# Interface mutations in a minibinder against a bacterial DinB-like domain-containing protein

Target sequence: MGEPYSSEALAEKYLTAVDQFCEAALSVPPDRLDFRTGPDAWSSREIAFHAAEVDQNLGVRLRRLLTEDHPVLAGVNLRGWVDALRPAQLDVALAIDSLRASSAINVALIETLEPADLRRMGRHSEGHDVSVQGLCLYMALHLESHVRQLARVRTAWQRQDLHGTA

Starting binder, 63 residues: MKFDTAEELLRAAVPLAKEWARSKGSDPVDLVAEDVYYVADQRFGVSGSQRERYLAIIDELLR

In silico complex, binder last:
Amino acid sequence: MGEPYSSEALAEKYLTAVDQFCEAALSVPPDRLDFRTGPDAWSSREIAFHAAEVDQNLGVRLRRLLTEDHPVLAGVNLRGWVDALRPAQLDVALAIDSLRASSAINVALIETLEPADLRRMGRHSEGHDVSVQGLCLYMALHLESHVRQLARVRTAWQRQDLHGTA
Amino acid sequence: MKFDTAEELLRAAVPLAKEWARSKGSDPVDLVAEDVYYVADQRFGVSGSQRERYLAIIDELLR
Repeated sequence: MGEPYSSEALAEKYLTAVDQFCEAALSVPPDRLDFRTGPDAWSSREIAFHAAEVDQNLGVRLRRLLTEDHPVLAGVNLRGWVDALRPAQLDVALAIDSLRASSAINVALIETLEPADLRRMGRHSEGHDVSVQGLCLYMALHLESHVRQLARVRTAWQRQDLHGTA
Repeated sequence: MKFDTAEELLRAAVPLAKEWARSKGSDPVDLVAEDVYYVADQRFGVSGSQRERYLAIIDELLR
């Protein structure tokens, strides 16, 4: 079974995902940042702060995998984090600044990883194995997923605007 | 868990990927084949030489 990504490819995929996410979030008009597709759905503002908070959590997990022997990585209540922050009163630029700063350090770290580092393992508290390579890949995939989510939210309020004028 | 075919394995991975997406703050409607492939590999293990074929099967399953 071959490995799909080198450390350089992982760093590049992650940095690209960060750039795409930041561009997508910053492109949301200020008067649309709090639009929701439904009562239980996140707004674009909430998605941006969620992305920044998840990146912090994954960065800590990465560092634990690299420095501890088979650590158990605790799950976290990510929706609870966003709810506790109450981001409606916060400038979305703060989320973007946080994500860019933390990801810049994470990119530098990932770029240093050797094949042996990528094979280091831990276990999620839910019982499945987690490798450094798998975690680094997830850091990119998670942001890519939220880029698509932001696009869907954008489509929803754009459609609502058209029906309101038509 | 054992599967007779790649399609059977990947069908089992789809609901796991959706559950995983929700637990991570993502929306299952935003899943793409690469996400499901990632989950399939993490939970069951998949052959890297079959990546293109597996992604095509997942695309069909997500339609």

The site on this DinB-like protein is largely helical. At one end, target G134, L137, Y138 and L141 form a mostly nonpolar patch that meets the binder's first and second helices. Further along, target S145, R148, Q149 and R152 present a polar, positively charged surface to the loop joining those helices.

All structures and outcomes here are computed rather than measured, and each effect on binding reflects a model's assessment of the predicted interface. Every candidate is made from, and compared with, the best design so far, called the reference. Mutations always refer to the binder.

## The connecting loop and helix 2

V29→Y, in the connecting loop, is strongly disfavored by the calculation. The valine rests against target R152, whereas the tyrosine variant cannot be placed reliably on the target. A large aromatic ring may not fit where a compact branched side chain does.

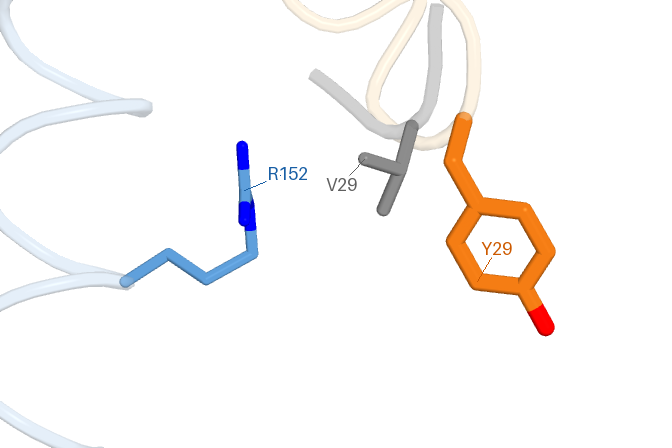
V29→Y overlaid on the reference pose beside target R152, with the old side chain in gray, the new one in orange and the target in blue. Throughout, dashed lines are the polar contacts of just the one model drawn; only those that persist from model to model count as bonds in the text.

A candidate combining E34→L and Y38→F in helix 2 is much less likely to bind, by the model. In the reference, binder E34 forms a salt bridge with target K13, hydrogen-bonds to target Y5 and touches target L141. Binder Y38 covers the nonpolar patch and hydrogen-bonds to the backbone of target G134. The mutations remove the polar groups behind these bonds, which may be why no dependable complex emerges, but this candidate cannot separate their effects.

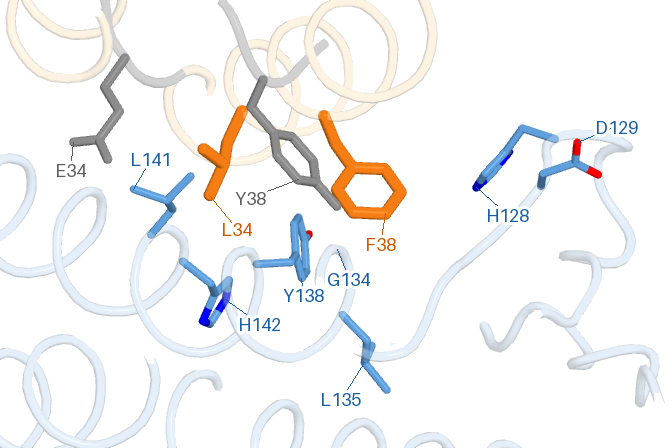
E34→L and Y38→F, with target residues including G134, Y138, L141 and H142.

The calculation favors the loop mutation D27→E, and this candidate becomes the reference. The aspartate lies against target R152 and forms a salt bridge with it. Glutamate, with the same charge and an extra methylene, keeps the contact but not the bridge, and binder D30 loses its packing against target R148. These changes do not explain the gain.

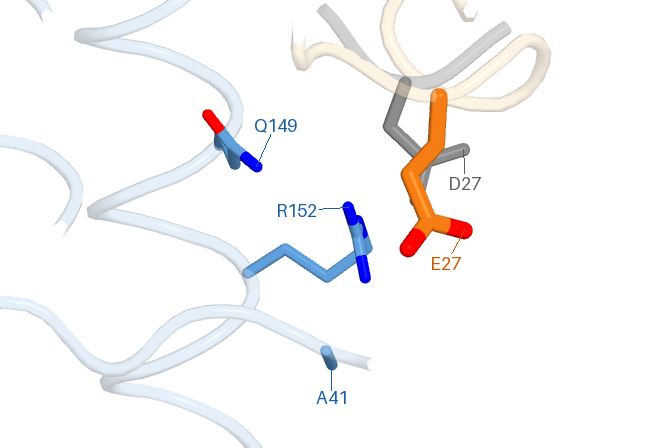
D27→E, with target A41, Q149 and R152.

## Helix 3 and the charged contacts

With R51→Y in helix 3, predicted binding becomes far less likely. The arginine only grazes M1 and Y5 at the target's N-terminus, yet its replacement leaves the binder's position uncertain. So light a contact does not account for the result, and the arginine's charge or a role in the binder's own fold may matter more.

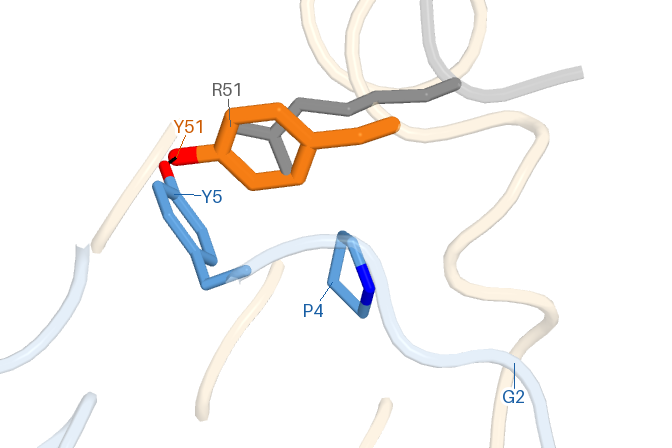
R51→Y, with target G2, P4 and Y5.

The helix 2 pair D35→S and Q42→L is heavily disfavored. Binder D35 makes a salt bridge with target R148, while binder Q42 sits at the fringe of target D129 and G134. The model finds no convincing arrangement for the variant. Serine cannot replace the charge pairing, which is a plausible cause, although the leucine may contribute.

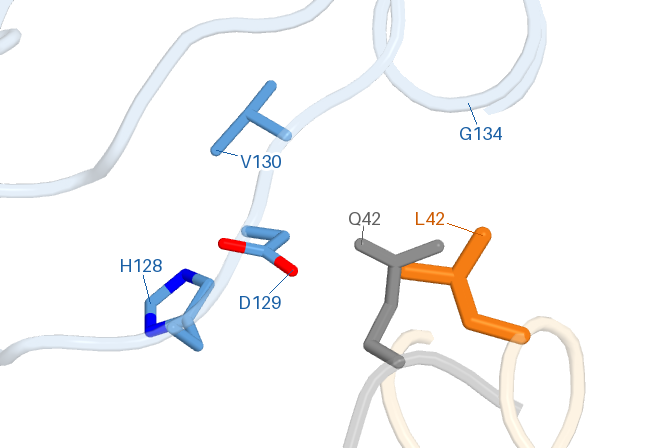
Q42→L, with target H128, D129, V130 and G134.

Combining E27→R in the loop with E34→D in helix 2 also makes binding much less likely, by the model. The first mutation puts a positive charge where the reference touches target R152, and the second shortens the side chain that reaches target K13 and Y5. Repulsion and lost reach are both reasonable inferences, but the predicted complex is too uncertain to show either.

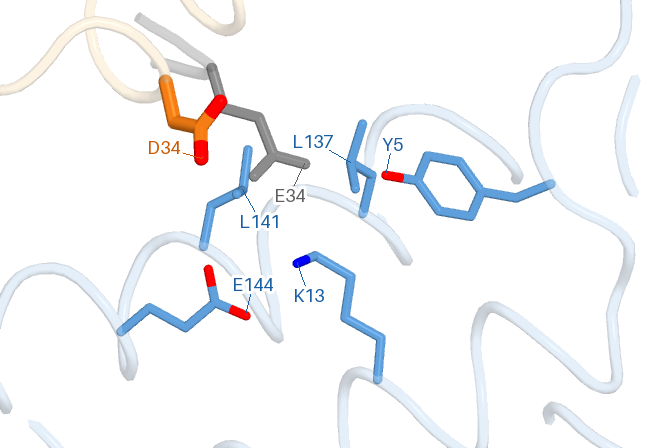
E34→D, with target Y5, K13, L137, L141 and E144.

G25→A in the loop, together with R51→L in helix 3, is strongly disfavored. The backbone of binder G25 hydrogen-bonds to target Q149, and glycine permits turns that alanine accommodates poorly. The candidate also gives up the arginine near the target's N-terminus. Either change could be responsible for the absence of a well-defined binding mode.

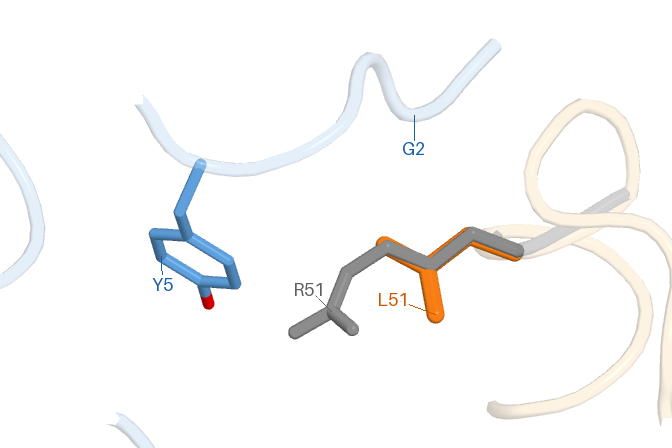
R51→L overlaid on the reference pose, with target G2 and Y5.

The model rates a candidate with the loop mutations D30→H and S49→W as far less likely to bind. Binder D30 forms a salt bridge with target R152, lies against target Q149 and has a backbone hydrogen bond with target R148. Binder S49 merely brushes target M1 and G2. No trustworthy contacts are available for the variant, so lost negative charge and added bulk both remain possible causes.

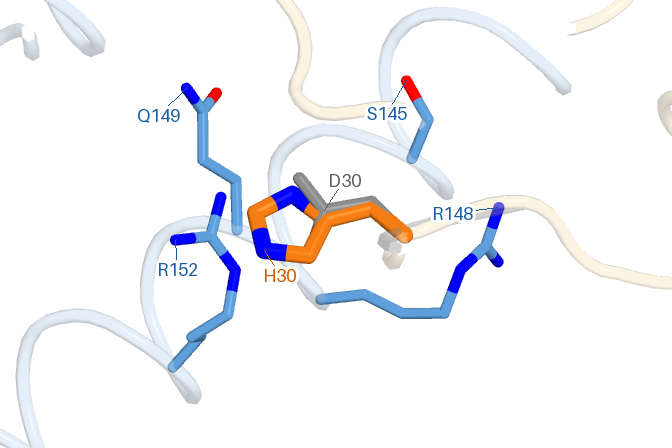
D30→H overlaid on the reference pose, with target S145, R148, Q149 and R152.

## The nonpolar patch and its surroundings

On its own, Y38→F in helix 2 is neither favored nor disfavored to any clear degree, and the reference stays. Phenylalanine keeps the packing against target G134, L137, Y138 and L141 but loses the hydrogen bond to the G134 backbone. A backbone hydrogen bond between binder G48 and target G2 also disappears. The hydroxyl therefore seems dispensable, which points to E34→L as the likelier problem in the earlier pairing with Y38→F.

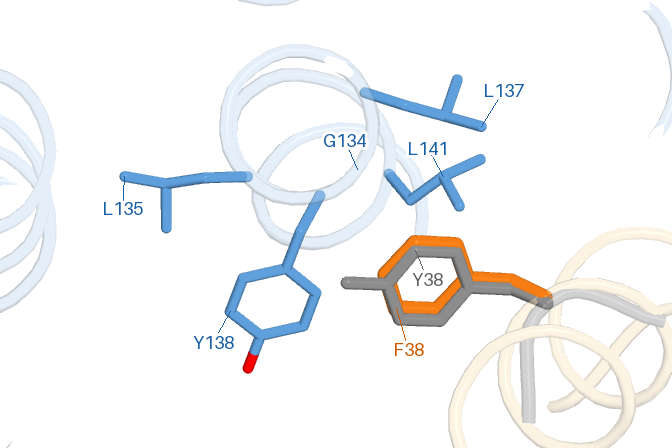
Y38→F, with target G134, L135, L137, Y138 and L141.

Y38→V with Q42→Y, a turn apart on helix 2, is disfavored by a wide margin. Valine is probably too short to cover the nonpolar patch as the ring does, while tyrosine adds bulk at a position that only skirts target D129 and G134. The variant has no reliable placement, and neither mutation can be singled out.

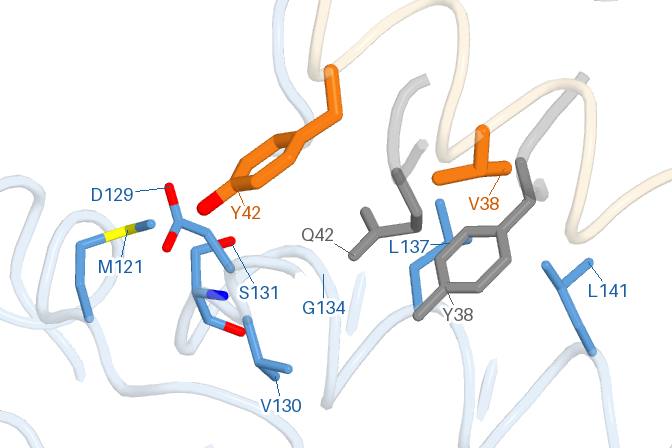
Y38→V and Q42→Y overlaid on the reference pose, with target residues including D129, G134, L137 and L141.

The loop pair S26→Y and V32→I leaves the binder much less likely to bind, by the model. In the reference, binder S26 makes marginal contact with target S145, H146 and Q149, and binder V32 leans on target R148. Both replacements are larger, so crowding may be why the predicted complex becomes ill defined.

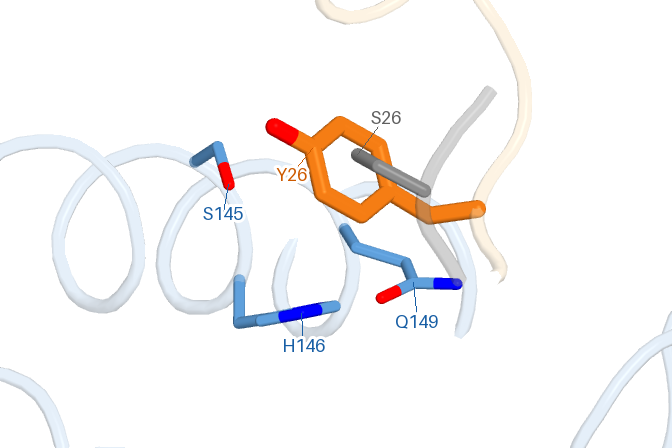
S26→Y overlaid on the reference pose, with target S145, H146 and Q149.

The calculation strongly disfavors E27→A in the loop combined with Y38→I in helix 2. Alanine removes the acidic side chain beside target R152, and isoleucine replaces a flat ring on the nonpolar patch with a branched chain. No credible docking results. Hydrophobicity alone may be insufficient at binder position 38, though the lost charge could equally explain the outcome.

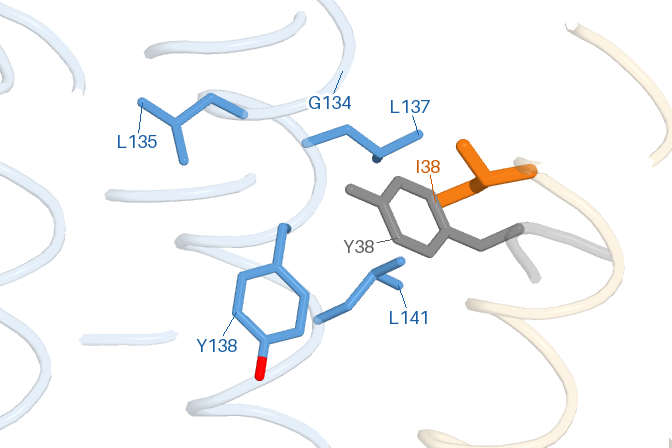
Y38→I overlaid on the reference pose, with target G134, L135, L137, Y138 and L141.

## Contacts near the target's N-terminus and arginines

R51→N in helix 3 is far less likely to bind, by the model. Asparagine is polar, but it lacks the length and charge of the arginine that skims target M1 and Y5, and the binder's placement again becomes uncertain. Together with the tyrosine result, this suggests a need for something specific to arginine, which the contacts do not identify.

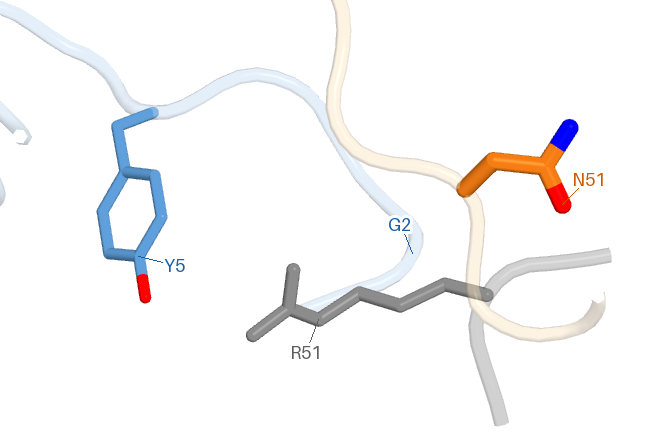
R51→N, with target G2 and Y5.

Pairing D30→E in the loop with Y38→A in helix 2 is heavily disfavored. Glutamate retains the charge that pairs with target R152 but carries it further out, while alanine gives up most of the surface that covers the nonpolar patch. The missing ring is a plausible cause, though two simultaneous changes and an unresolved complex leave this open.

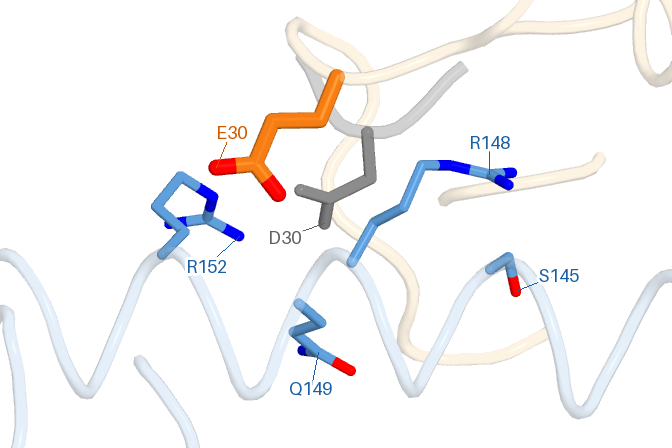
D30→E overlaid on the reference pose, with target S145, R148, Q149 and R152.

The single loop mutation E27→N is strongly disfavored by the calculation. The glutamate lies against target R152, whereas the asparagine variant settles into no clear position. Asparagine is about the size of the original aspartate, which does support a defined complex, so negative charge appears to be the important property here.

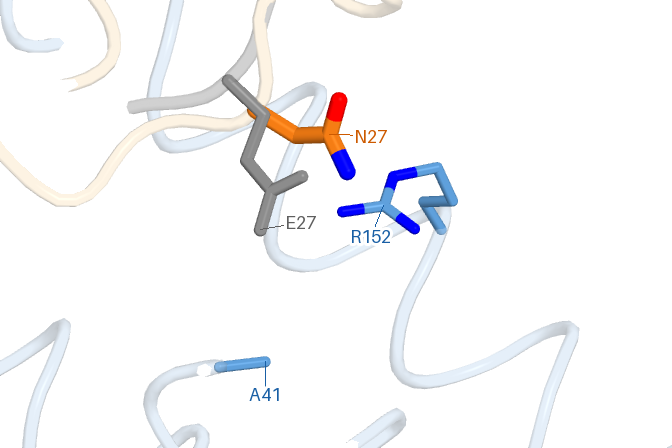
E27→N, with target A41 and R152.

## Helix 1 and the adjoining loop

K24→N in helix 1 with S26→N in the loop is strongly favored, and both mutations join E27 in the reference. Binder K24 lies against target Y138 and H142, hydrogen-bonds to target S145 and has backbone hydrogen bonds with target H50 and H146. Its replacement keeps the Y138 contact and exchanges the rest for a backbone hydrogen bond with H142.

Where binder S26 makes only glancing contact, N26 hydrogen-bonds to target Y138 and H146 and fits against target S145 and H146. Binder D30 regains its packing with target R148, while the backbone bonds from binder G25 to target Q149 and from binder G48 to target G2 are lost. A compact amide that both donates and accepts hydrogen bonds may suit this polar spot better than a short serine or bulky tyrosine, but the gain belongs to the pair.

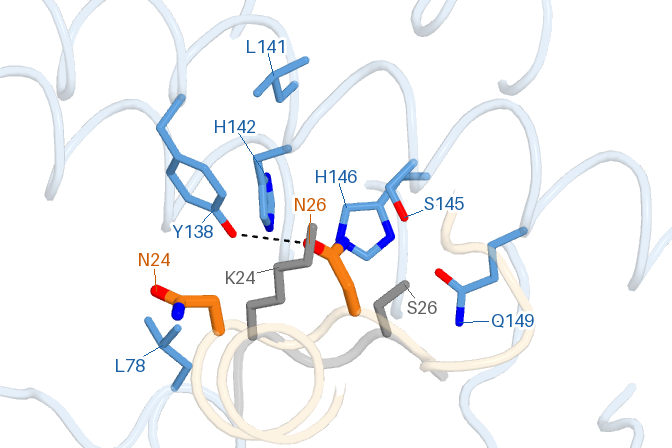
K24→N and S26→N, with target residues including Y138, H142, S145 and H146.

Adding S23→E in helix 1 and Y38→F in helix 2 makes binding more likely, by the model, and both are carried forward. Binder S23 scarcely reaches target L78, and the glutamate instead sits near the like-charged target E126. Binder F38 again keeps the nonpolar packing without the hydrogen bond to target G134. These local changes do not explain the gain, but new backbone hydrogen bonds from binder V46 to target G2 and from binder G48 to target M1 may contribute. The neutral result for Y38→F in an earlier reference hints at a role for S23→E, which is not tested alone.

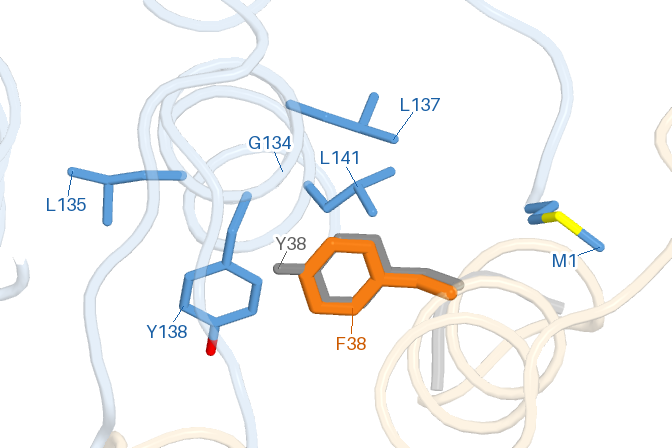
Y38→F, with target residues including M1, G134, L137, Y138 and L141.

## The interface as a whole

The best design carries S23→E, K24→N, S26→N, D27→E and Y38→F. The calculation strongly favors it over the starting binder and predicts its interface with confidence.

Final binder: MKFDTAEELLRAAVPLAKEWARENGNEPVDLVAEDVYFVADQRFGVSGSQRERYLAIIDELLR

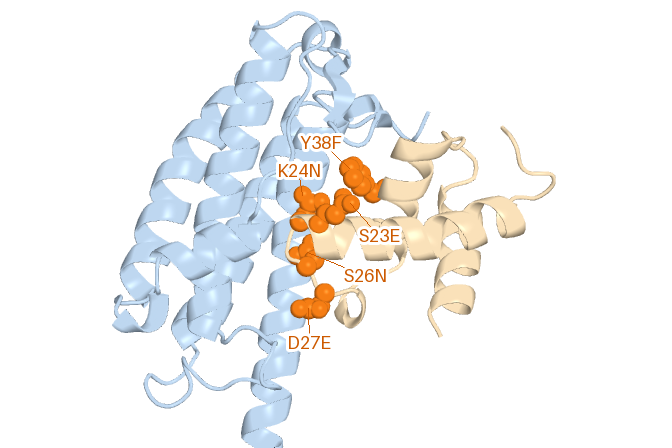
The whole final complex, with the target in pale blue, the binder in pale orange and the side chains that differ from the start as orange spheres.

The predictions favor a binder that covers the target's nonpolar patch with an aromatic ring at position 38, either tyrosine or phenylalanine, while binder W20 meets target H128 and Y138. Smaller residues at position 38 appear only in disfavored candidates, always alongside another mutation. Next to the patch, asparagines at binder positions 24 and 26 are favored together, engaging target Y138, H142 and H146.

The predictions also favor acidic side chains facing the target's positive charges. In the final model, binder E27, D30, E34 and D35 form salt bridges with target R79, R152, K13 and R148, respectively, and the evidence for charge is most direct at position 27. Compact valines at binder positions 29 and 32 rest against the target's arginines. By the model, the changes to avoid are a bulky ring at binder position 29, loss of the acid at 27 and replacement of R51, despite its slight contact with the target. Paired mutations argue more tentatively against altering binder G25, D30, E34 or D35.